# Substitutions in an antibody Fv against HPr

HPr is a small phosphocarrier protein, here from Bacillota, that relays a phosphoryl group in the bacterial sugar phosphotransferase system.

Target sequence: MIKKELKITNDMGLHARPAAIFIQHANKYKSNILISKENSTVNAKSIMGVMALSVGNGDEIVLKADGEDEKEAMDDLMNLLEEGLAKLS

The site is a largely hydrophobic patch of helices, bordered by strands and loops that offer polar side chains and backbone groups. The binder is an antibody Fv, made of a heavy and a light variable domain.

Starting design: VH: QVQLQQSGPRLVRPSQTLSLTCAISGDSITSGASYDSWIRQSPSRGLEWLGRTYVRKGGRNYYAVSVKSRITVNPDTSRNQFTLQLNSVTPEDTALYYCARWVQHTDTLVESFYWGQGTLVTVSS VL: QSALTQPASVSGSPGQSITISCTGTSSDVGAGNIVSWYQQHPDKAPKVLLYDVTNRPSGVSSRFSGSKSGNTASLTISGLQAEDQADYHCSSITLDLLEVFGGGTKLTVL

Here is the predicted structure of the unmutated complex.
């Protein structure tokens, strides 16, 4: 199981198109993937759950990946959150 | 046990505003990660999603294209409820209206789905 | 946006398996893994059978299973029982995060 924390810096956070792209990436992997903000945790493969966290610019989140491809999943999602989503603006 | 209790008028005249309330008992509307929806059902259109609100700060509302110029869905955290307002109704808005709630609890990660009992609203002069 | 297409009715005998289809577009069913299925008995609210294509909420029998290929999702009911006689609805989330429903399917258990 791999755990990573980060602060969201893109203007849109995980709403609308950024959320959809994040979910597409998360669904490529067999690992269980969880995303948390404050005291709420949801399945990161669920668009409805990710939208329910209401993640915005400046929010701190925690990602957890657990499974046979957990390293690949975490590397992909961290790259997306740190760099890839900013290119959508 | 979590329950959704609907209230509101059964008869509304054309051009008026339809207002319905969905009260949540057994849990807080701010509990966990959640969203709240309104869906209606009629013989001619079947089930029709109307809108969804995300109650947490910074949450967004989403509305069906067919009603987006006339609809508002609002959470009311102080009363542990959420509402539907549909302006300028016509007889085509006659339907059985449902509220629905999705919640994912952090400690168990269990996803729970709740539906209200339904409110039959007739729009007629 | 588009309505999802379901057969108006299907029928089966107790113990058989049946499949109900839900066809949309690349902008909804085909866009992601967000398809839900609902069972509705007469005069009752819909009940979620499946969400996110394949996931069963707690308390839903494993006789209900889901799949998706391209723009078509499927609900399969195995070991058909008399109490499975109901209306079945599908829904999906569009690329704009809106929700659309199918027209519904009446299942008759013979």

Binder residues carry the prefix H: for the heavy chain or L: for the light chain, and residues without a prefix belong to HPr. Numbering runs sequentially along each chain and follows no antibody scheme. All structures and binding effects described here are computed estimates that have not been tested in the lab.

At the center of the site is a helical stretch containing I47, M48, G49, M51, A52 and L53. On one side lie the strand residues L34, K37 and S40 to N43. On the other are the loop residues M12, H15 and A16, which lead into a helix bearing R17, A20, I23 and Q24. In the starting model, the heavy chain covers most of the central helix and reaches the strands, while the light chain meets I47, M48 and M51. Each round alters the current lead, the best design up to that point, and is compared with it.

Round 1. H:W102Y, in CDR-H3, makes predicted binding much stronger. The tryptophan rests against G49 alone, whereas the tyrosine lies across M48, G49 and A52 and hydrogen bonds to the backbone of G49. Glycine has no side chain, so it leaves a shallow hollow where the helix backbone is accessible, and a slimmer ring tipped with a hydroxyl seems well suited to it. Elsewhere, the backbones of H:G32 and H:K57 gain hydrogen bonds to S40 and K37 respectively, though H:Y35 and H:R52 let go of M48. This variant becomes the current lead.

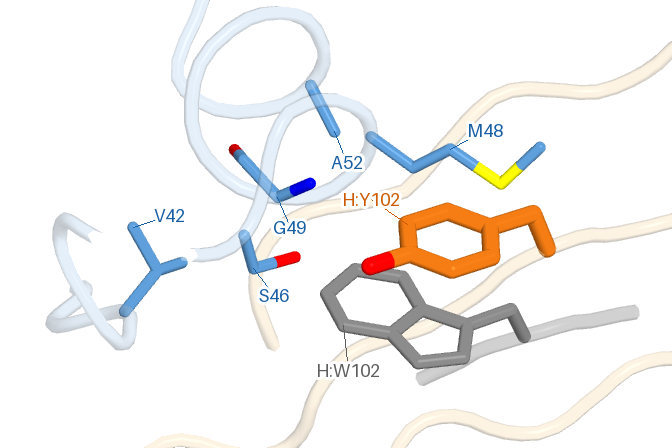
H:W102Y beside M48, G49 and A52, with the old side chain in gray, the new one in orange and target residues in blue. Throughout, dashed lines are the polar contacts of just the one model drawn; the discussion ignores those that don't recur across predictions.

Round 2. With H:A33V, in CDR-H1, predicted affinity falls sharply. Alanine sits against A52 and L53, and valine keeps both while adding V42. However, hydrogen bonds nearby disappear: H:G32 to S40, H:Q104 to S46, and H:T106 to the backbone of T41. The branched side chain may need more room than this spot offers, nudging the neighboring loops off their polar partners. The alanine stays.

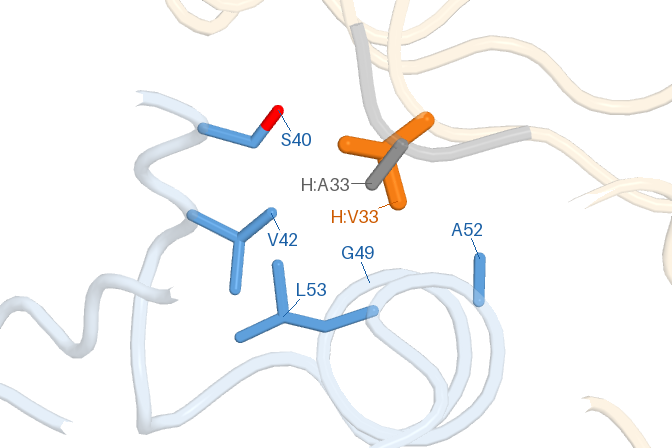
H:A33V with target residues S40, V42, G49, A52 and L53.

Round 3. The CDR-H3 substitution H:Y102K ranks far worse. The model gives no reliable placement for this variant, so its contacts cannot be described. A likely explanation is that a flexible, charged lysine is a poor replacement for a ring covering M48, G49 and A52, where no acidic side chain would offset the cost of burying it. The current lead keeps its tyrosine.

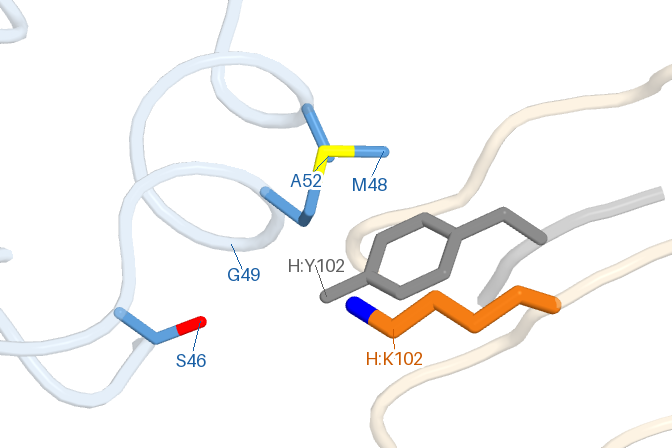
H:Y102K with target residues S46, M48, G49 and A52.

Round 4. H:S34V/H:R60Q, spanning CDR-H1 and CDR-H2, is predicted to diminish binding greatly. Position H:34 only grazes A52, whether it holds serine or valine. The arginine at H:60 brushes D11 and H15, and the glutamine settles more closely on H15. Meanwhile H:A33 loses L53 and L:D52 loses I47, while H:Y35 gains A52. These modest shifts do not clearly explain so large a drop, and neither substitution can be singled out. Both are dropped.

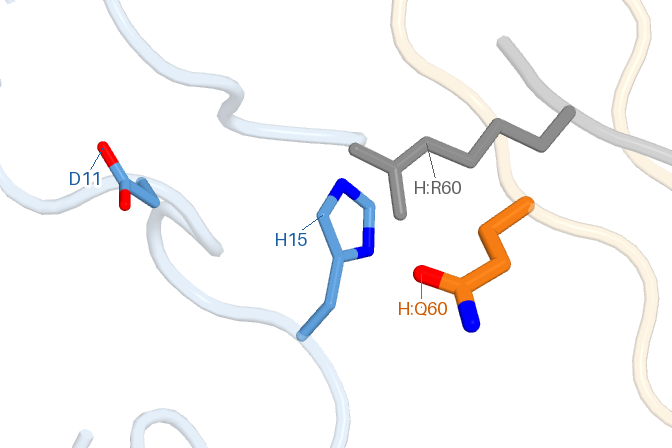
H:R60Q with target residues D11 and H15.

Round 5. After H:R56G, in CDR-H2, predicted binding is much weaker. Despite lying near the positive charge of K37, the arginine forms a salt bridge with E38, hydrogen bonds to S40 and the K37 backbone, and leans on L53. Glycine makes no lasting contact with HPr. Losing a long side chain that spans the hydrophobic center and the polar rim probably accounts for the result, and glycine may also loosen the loop. The arginine is retained.

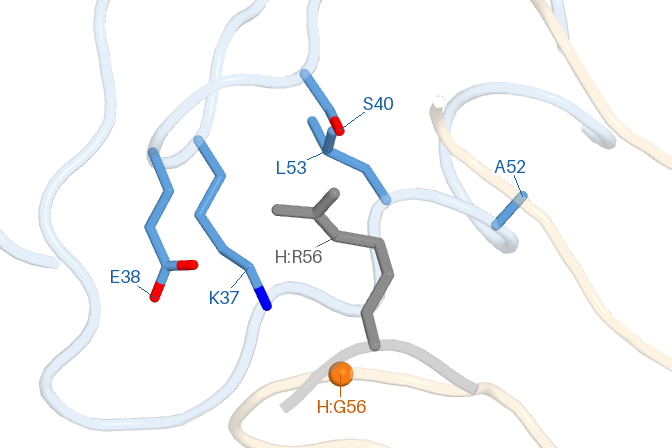
H:R56G with target residues K37, E38, S40 and L53.

Round 6. H:A33V/H:Y102W, in CDR-H1 and CDR-H3, ranks worse. The valine touches V42 and A52 but gives up L53. The tryptophan covers M48, G49 and A52 this time, yet it lacks the tyrosine's hydrogen bond to G49, which suggests that coverage alone is not enough. The backbone bonds from H:G32 to S40 and H:K57 to K37 also go. The direction agrees with rounds 1 and 2, although the penalty is milder than those rounds would suggest, so the effects do not simply add. The current lead is unchanged.

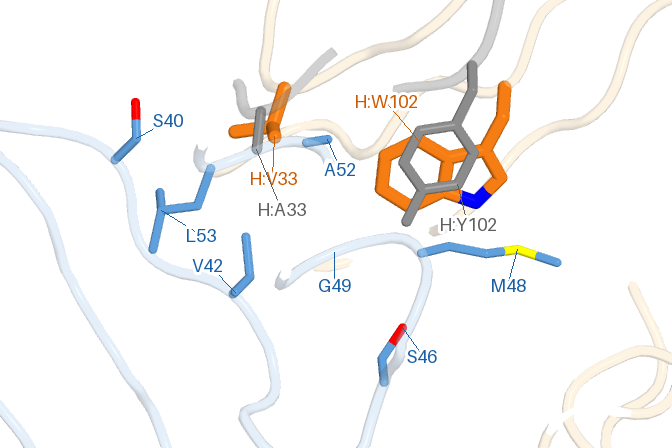
H:A33V/H:Y102W with target residues V42, M48, G49, A52 and L53.

Round 7. L:Y51W changes the light chain framework, and predicted affinity falls. The tyrosine lies against M48, while the tryptophan leaves M48 and only skims S46. Its neighbor L:D52 loses I47, and H:Q104 loses its hydrogen bond to S46. The larger ring apparently fits this edge less well, and gains elsewhere, including a bond from H:Y62 to the A16 backbone, do not compensate. The substitution is set aside.

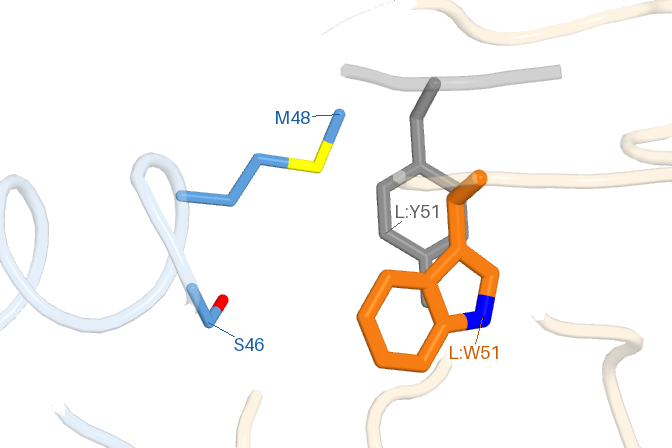
L:Y51W with target residues S46 and M48.

Round 8. Combining CDR-H2 and CDR-H3 changes in H:R56Q/H:Y102W makes predicted binding far weaker. Glutamine is shorter than arginine and uncharged. It gives up the E38 salt bridge and the hydrogen bonds to K37 and S40, making only faint contact with A52 and S54. The tryptophan again meets just G49, with no hydrogen bond. Each change plausibly hurts, but their shares cannot be separated here, and neither is carried forward.

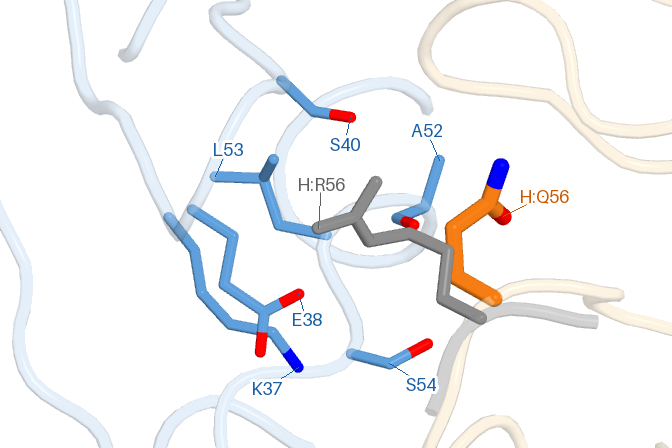
H:R56Q with target residues K37, E38, S40, A52 and S54.

Round 9. H:K57Q, in CDR-H2, ranks much worse. With lysine here, the binder's backbone hydrogen bonds to K37. With glutamine that bond is absent, leaving only glancing contact with K37 and S54. Since both residues have the same backbone groups, the effect may be indirect, perhaps through the shape of the loop. The contacts leave the size of the drop unexplained, and the lysine stays.

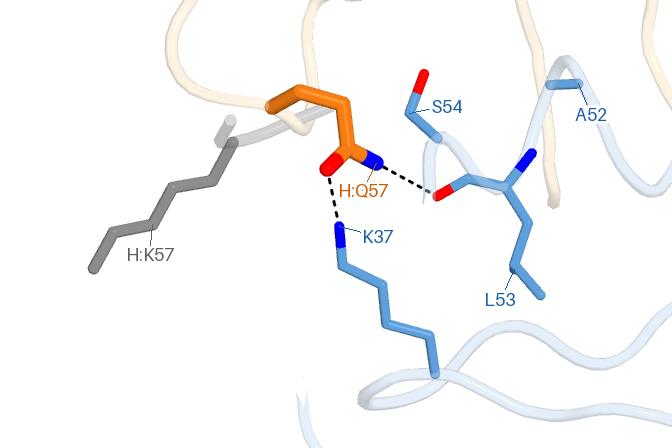
H:K57Q with target residues K37, A52, L53 and S54.

Round 10. With H:Y54N, also in CDR-H2, predicted affinity rises. The tyrosine rests on M51 and A52, and the asparagine instead hydrogen bonds to the backbone of those same residues. Carbonyl groups near the end of a helix often lack partners within it, so a short amide may be a better match than a ring. H:Y35 also comes into contact with M48, M51 and A52, possibly because it now has room. H:G32, H:A33 and H:Q104 lose their links to S40, L53 and S46 respectively, but the trade is favorable and this variant becomes the current lead.

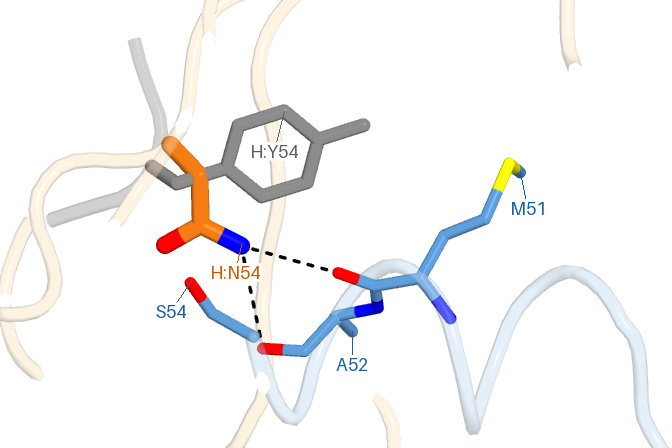
H:Y54N with target residues M51, A52 and S54.

Round 11. The CDR-H3 pair H:Y102V/H:T106Y is predicted to diminish binding substantially. Valine reaches only M48, abandoning G49, A52 and the backbone hydrogen bond. At H:106, threonine lies along S40 and T41 and bonds to the T41 backbone, while tyrosine touches and bonds to S40 but leaves T41. The loop thus seems to loosen its hold on both the helix and the strand, though the loss cannot be assigned to either substitution alone. The pair is discarded.

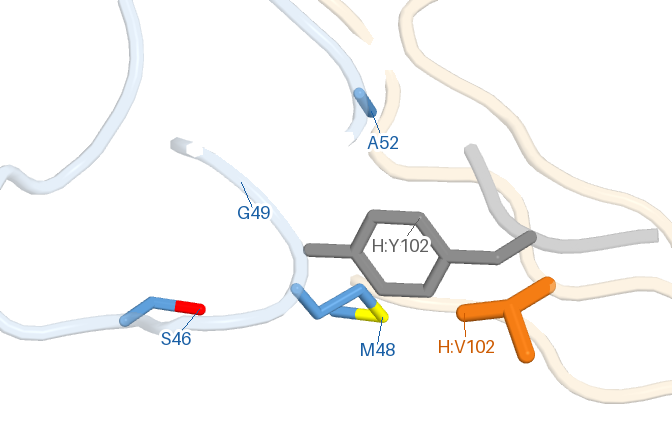
H:Y102V with target residues S46, M48, G49 and A52.

Round 12. H:Y35L/L:I34F, in CDR-H1 and CDR-L1, is predicted to boost binding. Leucine meets the same M48, M51 and A52 as the tyrosine it replaces, using a smaller, wholly nonpolar side chain. Phenylalanine keeps the isoleucine's contact with I47 and extends to A20 and I23 on the neighboring helix. In CDR-H2, H:R56 no longer sits near the like charge of K37, but it loses a hydrogen bond to the L53 backbone, and H:K57 loses its bond to K37. Broader hydrophobic coverage is a plausible source of the gain, although neither substitution is tested alone. Both enter the current lead.

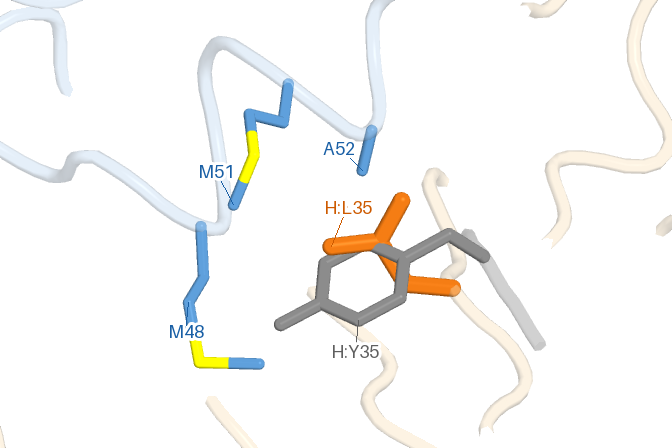
H:Y35L with target residues M48, M51 and A52.

Round 13. H:Y102P puts a proline in CDR-H3, and predicted binding is weaker. Like valine, proline keeps M48 but neither covers G49 and A52 nor makes the tyrosine's hydrogen bond. Further along the loop, H:T106 comes away from T41 and H:L109 from the target's L34, which hints that proline's constrained backbone reshapes CDR-H3. The tyrosine is kept.

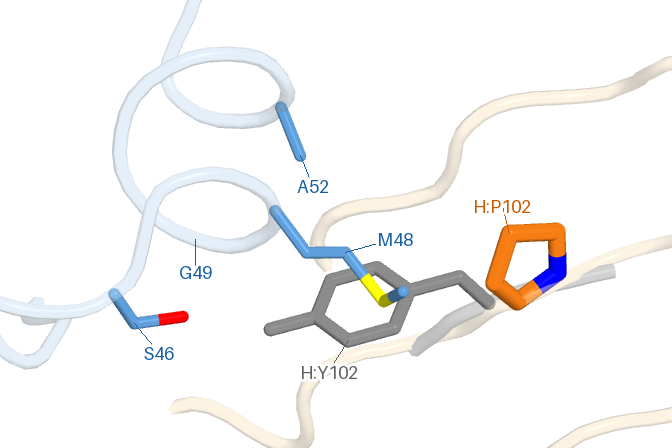
H:Y102P with target residues S46, M48, G49 and A52.

Round 14. H:R60K, in CDR-H2, leaves predicted affinity essentially unchanged. In the current lead the arginine lies against M12 and H15, and lysine retains H15 along with the positive charge. The contact with M12 appears to count for little. With no clear gain, the arginine stays.

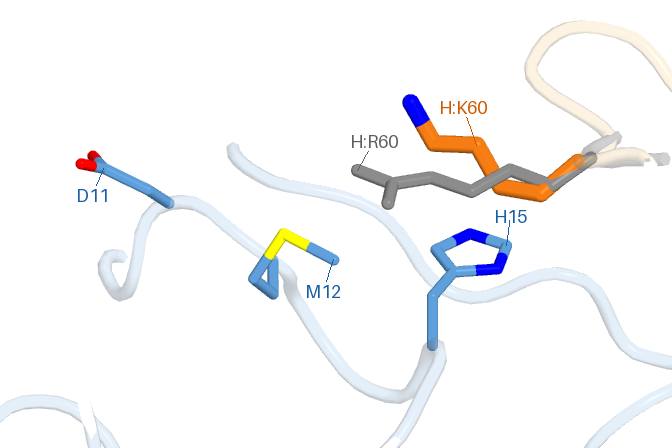
H:R60K with target residues D11, M12 and H15.

Round 15. At the same position, H:R60Y ranks about level with the current lead. Tyrosine rests on M12 and H15 just as arginine does, so a positive charge seems unnecessary here. That makes lost charge a doubtful explanation for round 4, although that round used an earlier lead. The substitution is not adopted.

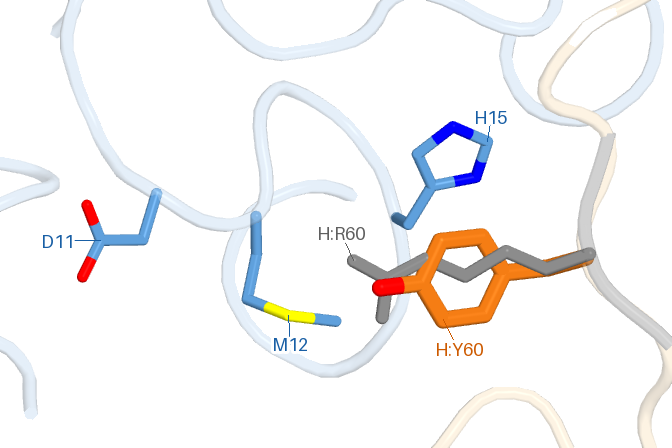
H:R60Y with target residues D11, M12 and H15.

The best design overall is the lead from round 12, which carries H:Y35L/H:Y54N/H:W102Y/L:I34F. It ranks far better than the starting design, and its interface is modeled with confidence.

Final design: VH: QVQLQQSGPRLVRPSQTLSLTCAISGDSITSGASLDSWIRQSPSRGLEWLGRTNVRKGGRNYYAVSVKSRITVNPDTSRNQFTLQLNSVTPEDTALYYCARYVQHTDTLVESFYWGQGTLVTVSS VL: QSALTQPASVSGSPGQSITISCTGTSSDVGAGNFVSWYQQHPDKAPKVLLYDVTNRPSGVSSRFSGSKSGNTASLTISGLQAEDQADYHCSSITLDLLEVFGGGTKLTVL

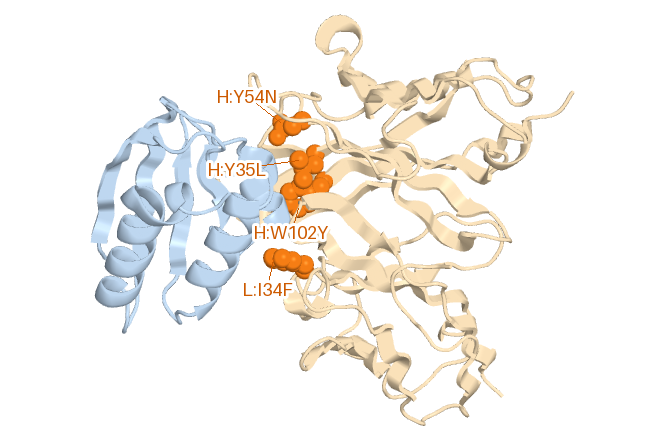
The whole final complex, with HPr in pale blue, the binder in pale orange and the side chains that differ from the start as orange spheres.

What does HPr want from a binder? The predictions favor a close hydrophobic fit over the helix from I47 to A52, combined with hydrogen bonds to its backbone. Tyrosine at H:102 supplies both and ranks above every alternative tried there. At H:54, a short amide that bonds to the backbone of M51 and A52 is preferred to tyrosine, and at H:33 alanine is preferred to valine. Leucine at H:35 and phenylalanine at L:34 are favored as a pair, one covering the methionines and the other bridging I47 to A20 and I23.

Around the rim, the predictions favor keeping the long, basic H:R56, which still bonds to S40 in the final model, and its neighbor H:K57, whose role is less clear. In that model, H:Q104, H:T106 and H:L109 hold the strands, L:L97 fits between the helices and L:D96 forms a salt bridge with R17, though none of these is varied alone. Position H:60 is more forgiving, accepting arginine, lysine or tyrosine.

The changes to avoid, according to these predictions, are lysine, proline or tryptophan at H:102, a shortened side chain at H:56, glutamine at H:57, and extra bulk at H:33 or L:51. A larger side chain can touch more of HPr and still lower predicted affinity, so it is worth checking which neighboring hydrogen bonds survive each substitution.